The target is a nucleotide-binding universal stress protein of the UspA family, from Alphaproteobacteria.

Target sequence: MYHDILVALDLEDPSDVSHTLPAAIHQTQASGARLHAMTVLPSFGMSIVGQYFPPGYEKDLADKVMRQLKDSVRPHLPEGLDVHFAVGEGNVYEAVLTVARRTNADLIVIGAHRPELKDYLLGPNAARVVRHADTSVLVVRPDE

Starting nanobody, numbered sequentially along its chain: EVQLVESGGGLVQAGGSLRLSCVASGIGANIKHMAWYRQPPGNERDWVATIIARATDYADSVKGRFTVSRDNAKNTLYLQMNSLEPEDTATYYCWDVRRQIWGQGTLVTVSS

A model of the two together, with the target as the first chain:
Amino acid sequence: MYHDILVALDLEDPSDVSHTLPAAIHQTQASGARLHAMTVLPSFGMSIVGQYFPPGYEKDLADKVMRQLKDSVRPHLPEGLDVHFAVGEGNVYEAVLTVARRTNADLIVIGAHRPELKDYLLGPNAARVVRHADTSVLVVRPDE
Amino acid sequence: EVQLVESGGGLVQAGGSLRLSCVASGIGANIKHMAWYRQPPGNERDWVATIIARATDYADSVKGRFTVSRDNAKNTLYLQMNSLEPEDTATYYCWDVRRQIWGQGTLVTVSS
């Protein structure tokens, strides 16, 4: 039985909406848990090229991505299930672990995101989450 | 290492259209969080458009005329430019936000 379930979604990967998210919702309903949904933005850091963005761009982008996360998730939610939404920043696996600690998640749900390079079972971010997480991790594979 | 190569630039009459491409190649190449910039002759690079996650954003000067998109299967970023004006004349660059690398640029010239 889980209490707080975190699902991490790559909004550009259709399998996360079609497979990863439903799996997290199913686990949430089965446990009577709270659901947290997140995605990750790149860091705009202190690099010299970061100065090429307009002032305030990072906040404007974060607001738009939060809206897209909500729009991607809400149509799939069963009636009455509230979801907490988060947008992490920077390295994907580190952002996932940071949000998991902040939300006290006891299950992390992620897509496998296998690279096109042959015979890897997990993409690099999923593998690192599994290796470094303090909690259970459910890795979701899309249908072939 | 990943390299970005732009193409599709050229000479076009005012009111015309062009479609620019930016292809990512190399080990681990992908098109995810990307931007278009342009450098008018004798000026600094100006932000044109971004596509990050599924959010697109545009500079006010191109909004409604330019559309950024991508084809992840081809590792290709696109910029569709419609209703071109002489002030759109510039070298156009794609930029990978996470890798912080630039393409070589493709020149667009819009004649009166």
């Amino acid at each position: 039985m889980y209490h707080d379930i975190l699902v991490a979604l790559d909004l550009e990967d259709p399998s996360d909406v079609s497979h990863t998210l439903p799996a997290a919702i199913h686990q949430t309903q089965a446990s009577g848990a709270r659901l947290h949904a997140m995605t990750v933005l790149p860091s705009f850091g202190m690099s010299i090229v970061g100065q090429y963005f307009p002032p305030g761009y990072e906040k404007d982008l974060a607001d738009k991505v939060m809206r897209q996360l909500k729009d991607s998730v809400r149509p799939h939610l069963p009636e009455g299930l509230d979801v907490h939404f988060a947008v992490g920043e920077g390295n994907v696996y580190e952002a996932v672990l940071t949000v998991a600690r902040r939300t006290n998640a006891d299950l992390i749900v992620i897509g496998a995101h296998r690279p096109e390079l042959k015979d890897y079972l997990l993409g690099p971010n999923a593998a690192r989450v599994v290796r470094h997480a303090d909690t259970s991790v459910l890795v979701v594979r899309p249908d072939e | 290492e990943v390299q970005l190569v732009e193409s599709g630039g050229g000479l076009v009459q005012a009111g015309g259209s062009l479609r620019l491409s930016c292809v990512a190649s190399g080990i681990g190449a992908n098109i995810k969080h990307m931007a278009w910039y342009r450098q008018p002759p004798g000026n600094e690079r100006d932000w044109v458009a971004t596509i990050i996650a599924r959010a697109t954003d545009y500079a006010d000067s191109v909004k409604g005329r330019f559309t950024v998109s991508r084809d992840n299967a081809k590792n290709t970023l696109y910029l569709q430019m419609n209703s071109l004006e002489p002030e759109d004349t510039a070298t156009y660059y794609c930029w990978d936000v996470r890798r912080q690398i630039w393409g070589q640029g493709t020149l667009v010239t819009v004649s009166s």

Every structure and outcome here is a computed prediction, untested by experiment.

## Thr50Asp + Ile52Val + Arg54Lys

In the binder's CDR2 loop, Thr50 rests against target Tyr57, Ile52 against target Pro42, Phe44 and Leu61, and Arg54 makes backbone hydrogen bonds with target Glu12 and Gln68. Would Thr50Asp + Ile52Val + Arg54Lys be a stronger or a weaker candidate for binding?

Weaker, the prediction suggests, so we keep the starting design. No reliable pose emerges. A charge beside an aromatic ring or a smaller side chain in a greasy patch could each hurt, but we cannot separate the three mutations.

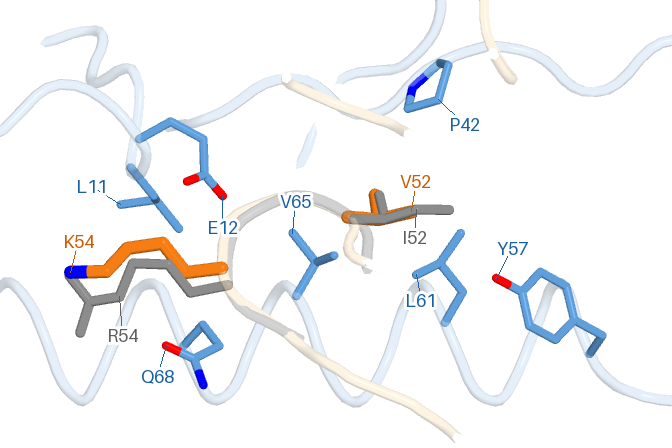
Ile52Val and Arg54Lys near target Glu12, Pro42, Leu61 and Gln68, with old side chains gray, new ones orange and target residues blue. The close-ups each come from a single predicted structure, whose polar contacts are dashed; a bond that most other predictions lack is treated as absent in the text.

## Ala53Pro + Trp95His + Val97Ser

Binder Ala53 touches target Val65, while in CDR3, Trp95 grazes target Phe53 and Val97 lies against target Pro42 and Phe44. Good or bad for binding: Ala53Pro + Trp95His + Val97Ser?

Bad, by prediction, and the variant is dropped. It cannot be placed with confidence. Polar replacements may suit this nonpolar surface poorly, or proline may strain CDR2.

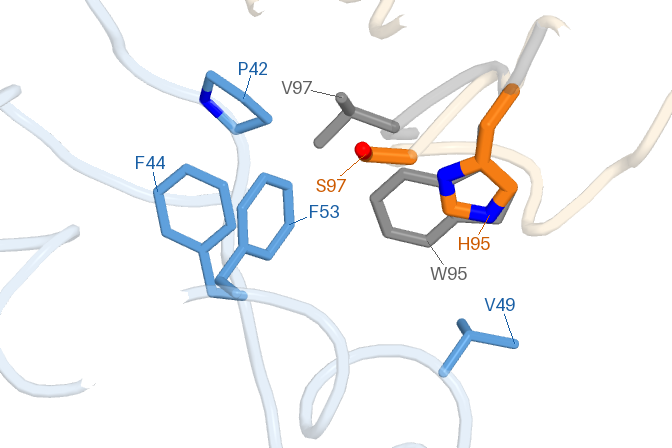
Val97Ser and Trp95His, overlaid on the earlier design's pose, near target Pro42, Phe44, Val49 and Phe53.

## Arg54Gly

Binder Arg54 has a long, charged side chain, yet its links to target Glu12 and Gln68 are backbone hydrogen bonds. How does Arg54Gly change affinity?

It is predicted to raise it, and this becomes the best design so far. Gly54 keeps the bond to Glu12, binder Lys32 gains a salt bridge to that same glutamate, and binder Ile52 now reaches target Tyr57. Flexible glycine may let the loop settle more snugly.

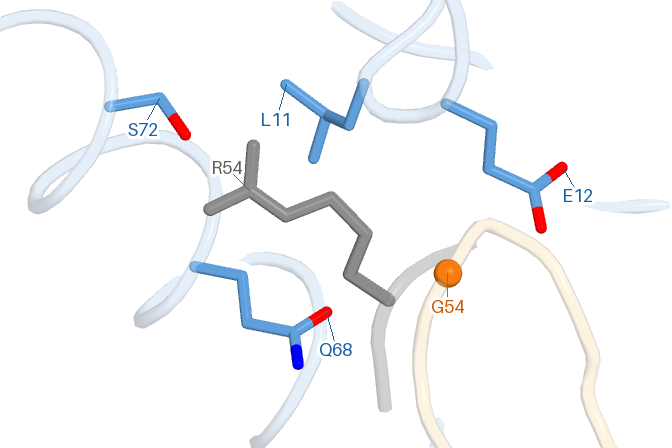
Arg54Gly beside target Leu11, Glu12, Gln68 and Ser72.

## Asp57Ile

Binder Asp57, in CDR2, leans on target Tyr57 and forms a salt bridge with target Lys64. Can you tell me whether Asp57Ile makes this a weaker binder?

Yes, weaker as modelled, so it is not kept. Ile57 contacts target Tyr57, Leu61 and Lys64, but its position loses the salt bridge. Binder Lys32, Ile52 and Trp102 also lose their links to target Glu12, Tyr57 and Tyr52, respectively. In these surroundings, the new packing seems to cost contacts elsewhere.

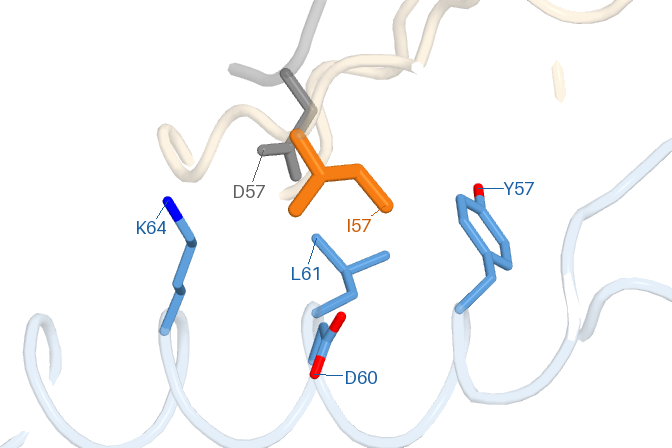
Asp57Ile among target Tyr57, Asp60, Leu61 and Lys64.

## Lys32Asn

Lys32, in the binder's CDR1, pairs with two target acids, Asp10 and Glu12. How would binding shift if the binder took on Lys32Asn?

It would be expected to weaken greatly, so lysine stays. There is no dependable pose to inspect, but asparagine is short and neutral, and losing both salt bridges is a likely cause.

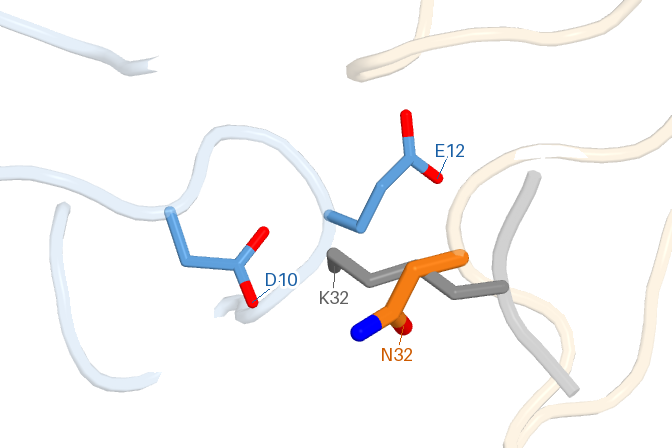
Lys32Asn opposite target Asp10 and Glu12.

## Ile52Met

Binder Ile52 nestles among target Pro42, Phe44, Tyr57 and Leu61. Would Ile52Met be a stronger or a weaker candidate?

Far weaker, according to the prediction, and it is set aside. No convincing pose is found. Methionine is also hydrophobic, so the patch may need isoleucine's compact, branched shape as much as its greasiness.

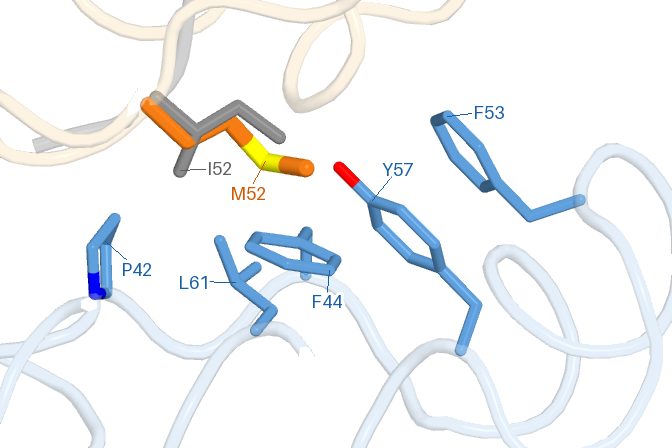
Ile52Met among target Pro42, Phe44, Phe53, Tyr57 and Leu61.

## Gly54Ala

Binder Gly54 holds target Glu12 through a backbone hydrogen bond. Good or bad for binding: Gly54Ala?

Bad, as computed, so glycine stays. The backbone bond switches to target Gln68, binder Lys32 loses target Glu12, and binder Ile52 loses target Tyr57. Those are the two contacts that arrived with glycine, suggesting that even a methyl group changes how the loop sits.

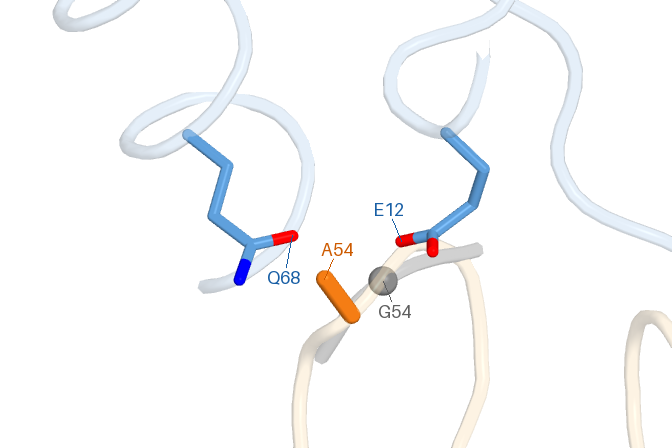
Gly54Ala beside target Glu12 and Gln68.

## Ile52Trp

Return to binder Ile52 and its target neighbours Pro42, Phe44, Tyr57 and Leu61. How does Ile52Trp change affinity?

It lowers predicted affinity sharply, and we keep isoleucine. Without a trustworthy pose we can only infer why: the double ring is probably too bulky for the space.

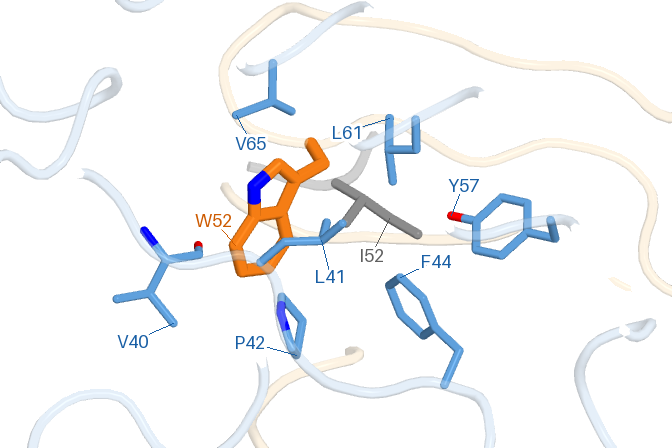
Ile52Trp near target Pro42, Phe44, Tyr57, Leu61 and Val65.

## Lys32Leu + Thr50Ile + Asp57Asn

Binder Lys32 pairs with target Asp10 and Glu12, and binder Asp57 with target Lys64. Binder Thr50 touches target Phe53 and Tyr57, hydrogen bonding to the latter. Might Lys32Leu + Thr50Ile + Asp57Asn make a weaker binder?

Yes, it is predicted to be weaker, and none of the three is kept. Its placement is uncertain. The mutations remove two charges and a hydroxyl that all had partners, though we cannot say which loss matters most.

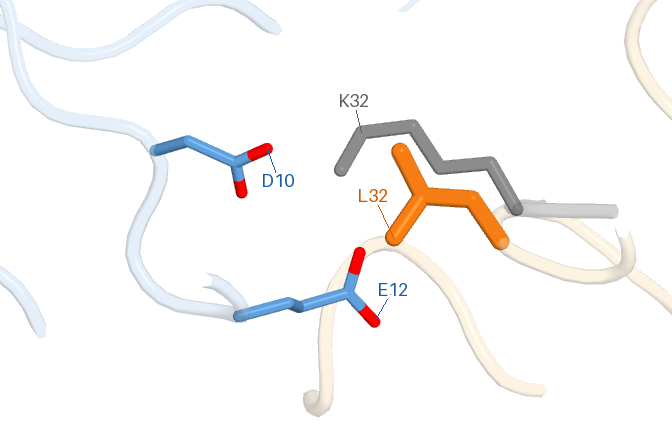
Lys32Leu, overlaid on the earlier design's pose, near target Asp10 and Glu12.

## Ala55Val + Arg98Ile

Ala55 in the binder's CDR2 touches target Lys64, while Arg98 in CDR3 has no consistent partner. How would binding shift with Ala55Val + Arg98Ile?

It would be expected to strengthen, and both mutations join Gly54 in the best design so far. Val55 meets target Leu61, Lys64 and Val65, and Ile98 meets target Pro42, although binder Thr56 loses a backbone hydrogen bond to target Lys64. Added nonpolar contact plausibly outweighs that loss, with either mutation or both responsible.

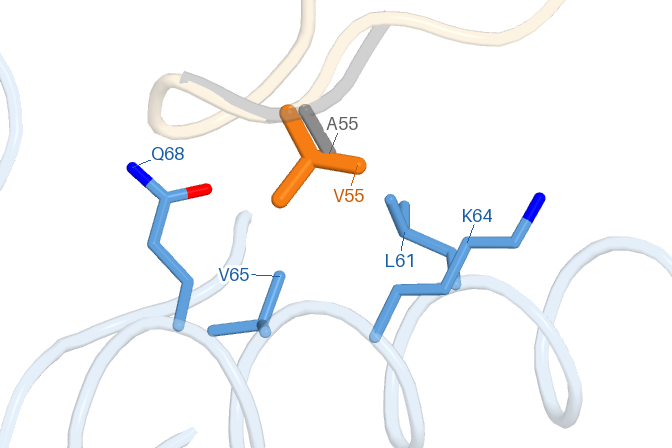
Ala55Val against target Leu61, Lys64, Val65 and Gln68.

## Asp57Ile alongside Val55 and Ile98

In this updated binder, Asp57 still touches target Tyr57 and pairs with target Lys64. Would Asp57Ile now be a stronger or a weaker candidate?

Much weaker, the prediction says, so it is not adopted. Ile57 touches both residues but cannot form a salt bridge. Binder Lys32 and Ile52 again lose their links to target Glu12 and Tyr57, and binder Trp95 parts from target Tyr52. Here too, isoleucine appears to unsettle the wider fit.

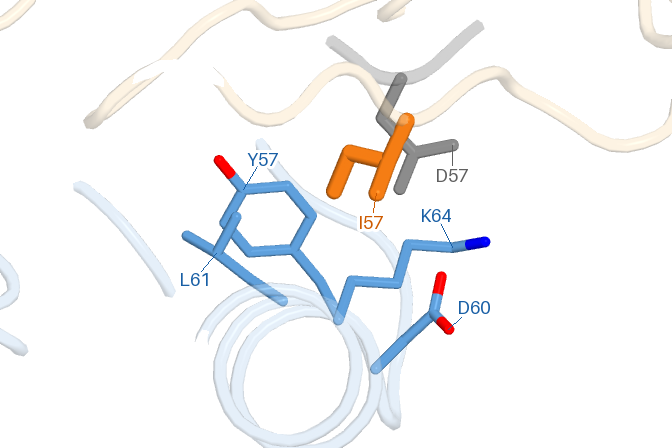
Asp57Ile near target Tyr57, Asp60, Leu61 and Lys64.

## Thr50Ser + Gln100Pro

Binder Thr50 lies against target Phe53 and Tyr57, hydrogen bonding to the tyrosine, and Gln100 in CDR3 touches target Ile48. Good or bad for binding: Thr50Ser + Gln100Pro?

Neither, by prediction, and the best design so far stands. Ser50 keeps the hydrogen bond but gives up the packing, and Pro100 makes no lasting contact. Threonine's methyl group and the glutamine's contact both look dispensable here.

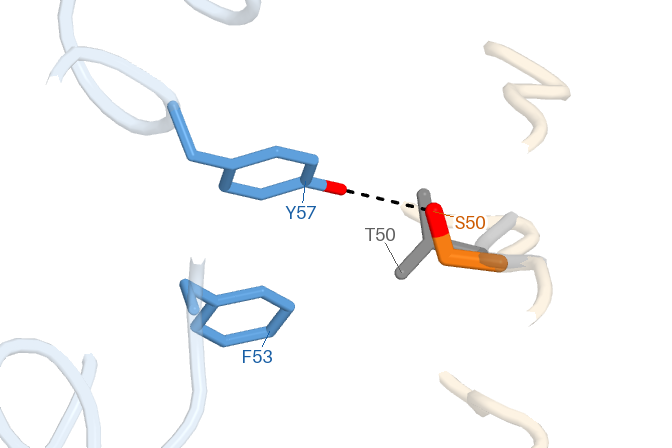
Thr50Ser beside target Phe53 and Tyr57.

## Thr50Arg

Stay with binder Thr50, tucked against target Phe53 and Tyr57. How does Thr50Arg change affinity?

It leaves predicted affinity about unchanged, and it is not kept. Arg50 touches both rings without the hydrogen bond. In the binder's framework, Tyr37 loses its bond to the backbone of target Tyr52, and Trp47 loses target Pro54 and Tyr57. The contacts do not explain why these losses cost so little.

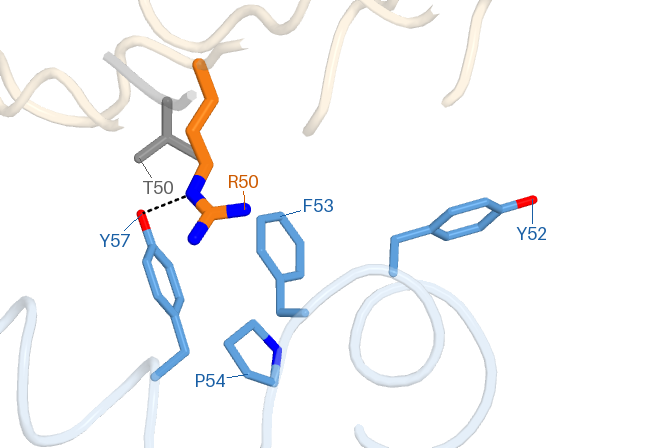
Thr50Arg near target Tyr52, Phe53, Pro54 and Tyr57.

## Ile52Trp alongside Val55 and Ile98

Binder Ile52 still sits among target Pro42, Phe44, Tyr57 and Leu61. Would you say Ile52Trp makes this version a weaker binder?

Yes, far weaker as modelled, so isoleucine remains. Again no reliable pose appears, which fits a tight space that the mutations at 55 and 98 have not opened up.

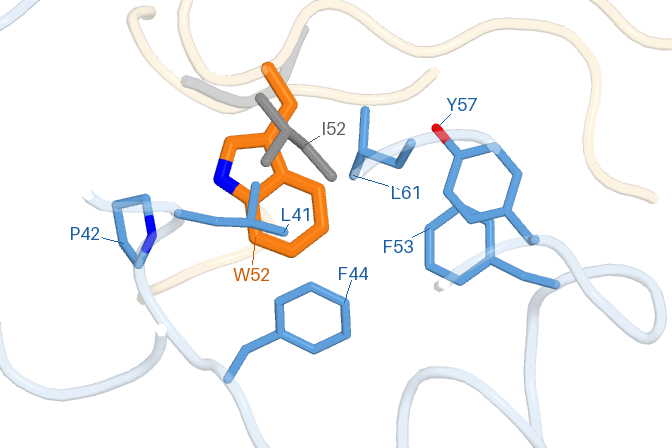
Ile52Trp among target Pro42, Phe44, Phe53, Tyr57 and Leu61.

## Ile31Val + Asp57Ile + Gln100Pro

On the binder, Ile31 in CDR1 has no regular target contact, Asp57 engages target Tyr57 and Lys64, and Gln100 touches target Ile48. How would binding shift with Ile31Val + Asp57Ile + Gln100Pro?

It is predicted to weaken greatly, and the variant is dropped. Ile57 touches target Tyr57 and Lys64, while Val31 and Pro100 find no steady partner. Binder Trp95 gains target Val49, but binder Lys32, Thr50 and Ile52 lose their links to target Glu12, Phe53 and Tyr57, respectively. This resembles the disturbance seen with Asp57Ile alone.

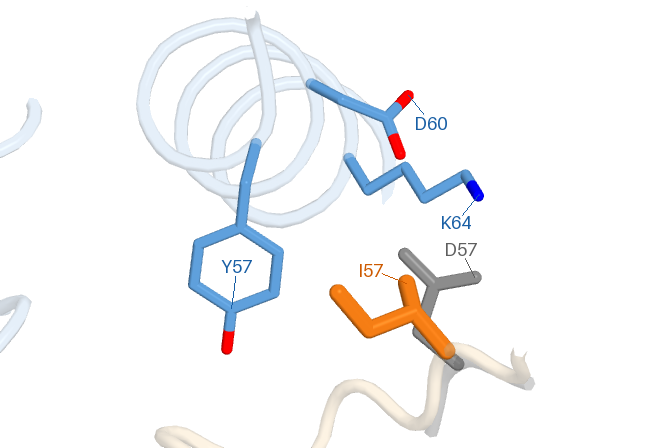
Asp57Ile beside target Tyr57, Asp60 and Lys64.

## Gly54Val

In the best design so far, Gly54 makes backbone hydrogen bonds with target Glu12 and Gln68. Would Gly54Val be a stronger or a weaker candidate?

Weaker, as computed, so glycine stays. Val54 trades those bonds for packing against target Leu11, Glu12 and Gln68. Binder Lys32 gains packing against Glu12 too, but binder Trp47 and Ile52 both lose target Tyr57. As with arginine and alanine, a side chain here seems to hinder the loop's seating.

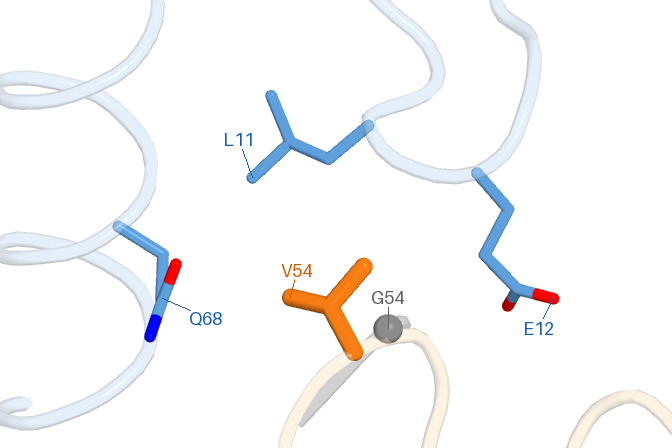
Gly54Val against target Leu11, Glu12 and Gln68.

## Asp57Ile + Gln100Pro

Consider again binder Asp57, against target Tyr57 and Lys64, and binder Gln100, against target Ile48. Good or bad for binding: Asp57Ile + Gln100Pro?

Very bad, by prediction, and the pair is set aside. Ile57 keeps both neighbours without the salt bridge, and Pro100 lets go of the target. Binder Thr50 loses target Phe53, and binder Ile52 loses target Tyr57, hinting at a poor fit around those rings.

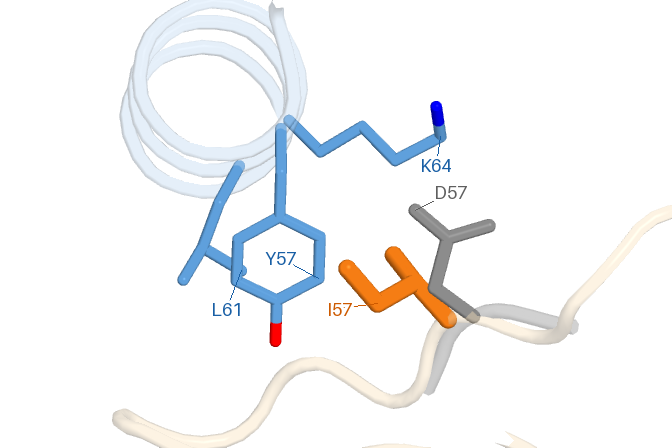
Asp57Ile near target Tyr57, Leu61 and Lys64.

## Ile31Val + Thr50Ser + Asp57Ile

On the binder, Ile31 has no steady partner, Thr50 meets target Phe53 and Tyr57, and Asp57 meets target Tyr57 and Lys64. How does Ile31Val + Thr50Ser + Asp57Ile change affinity?

It raises predicted affinity, and all three mutations are kept. Ser50 hydrogen bonds to target Tyr57, Ile57 spreads across target Tyr57, Asp60, Leu61 and Lys64, and Val31 makes no consistent contact. Binder Ile52 keeps its hold on target Tyr57, which it loses in every other Asp57Ile variant. Perhaps the smaller serine leaves room for both isoleucines around that ring, although a contribution from Val31 cannot be excluded.

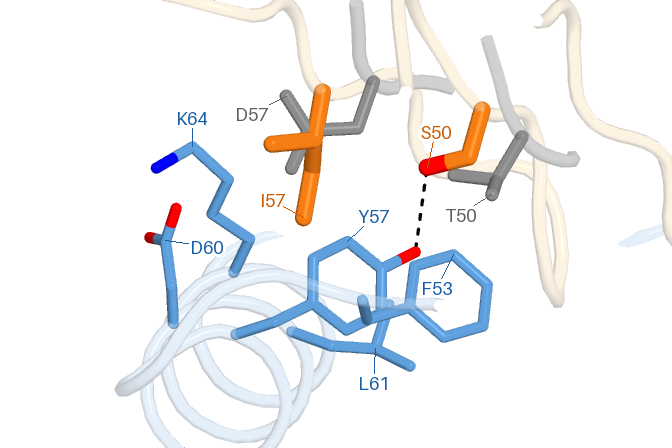
Asp57Ile and Thr50Ser with target Phe53, Tyr57, Asp60, Leu61 and Lys64.

## What does this target want?

The best design overall carries Ile31Val + Thr50Ser + Arg54Gly + Ala55Val + Asp57Ile + Arg98Ile. It is predicted to be a far better binder than the start, with moderate confidence in its interface.

Final sequence: EVQLVESGGGLVQAGGSLRLSCVASGIGANVKHMAWYRQPPGNERDWVASIIAGVTIYADSVKGRFTVSRDNAKNTLYLQMNSLEPEDTATYYCWDVIRQIWGQGTLVTVSS

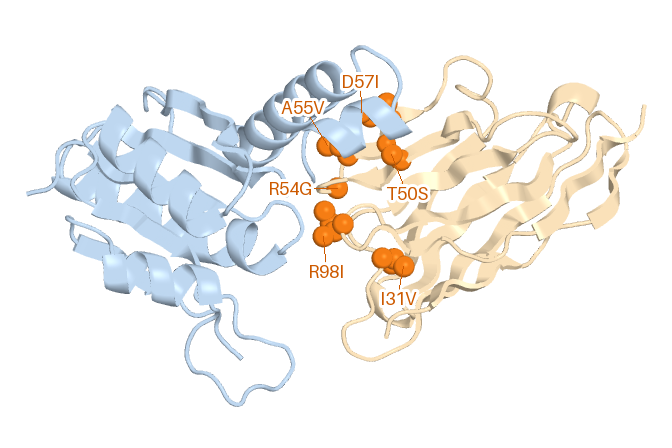
The whole final complex, with the target pale blue, the binder pale orange and side chains that differ from the start as orange spheres.

The predictions favor compact, branched hydrophobic side chains over the target's Pro42 and Phe44 and its helix from Tyr57 to Val65. Binder Ile52 is central, with Val55, Ile57, Val97 and Ile98 around it. The binder's aromatic Tyr37, Trp47, Trp95 and Trp102 cover the neighbouring target Tyr52, Phe53 and Pro54.

Near the target's acidic loop, they favor glycine at binder position 54 and lysine at 32, although in the final pose it is binder Arg70 that makes the steady salt bridge to target Glu12. Binder position 50 is more tolerant, but isoleucine at 57 is favored only in company with Ser50 and Val31, so these are best kept as a set.

They argue against methionine or tryptophan at binder position 52, a side chain at 54, removing the charge at 32, and introducing Asp57Ile on its own.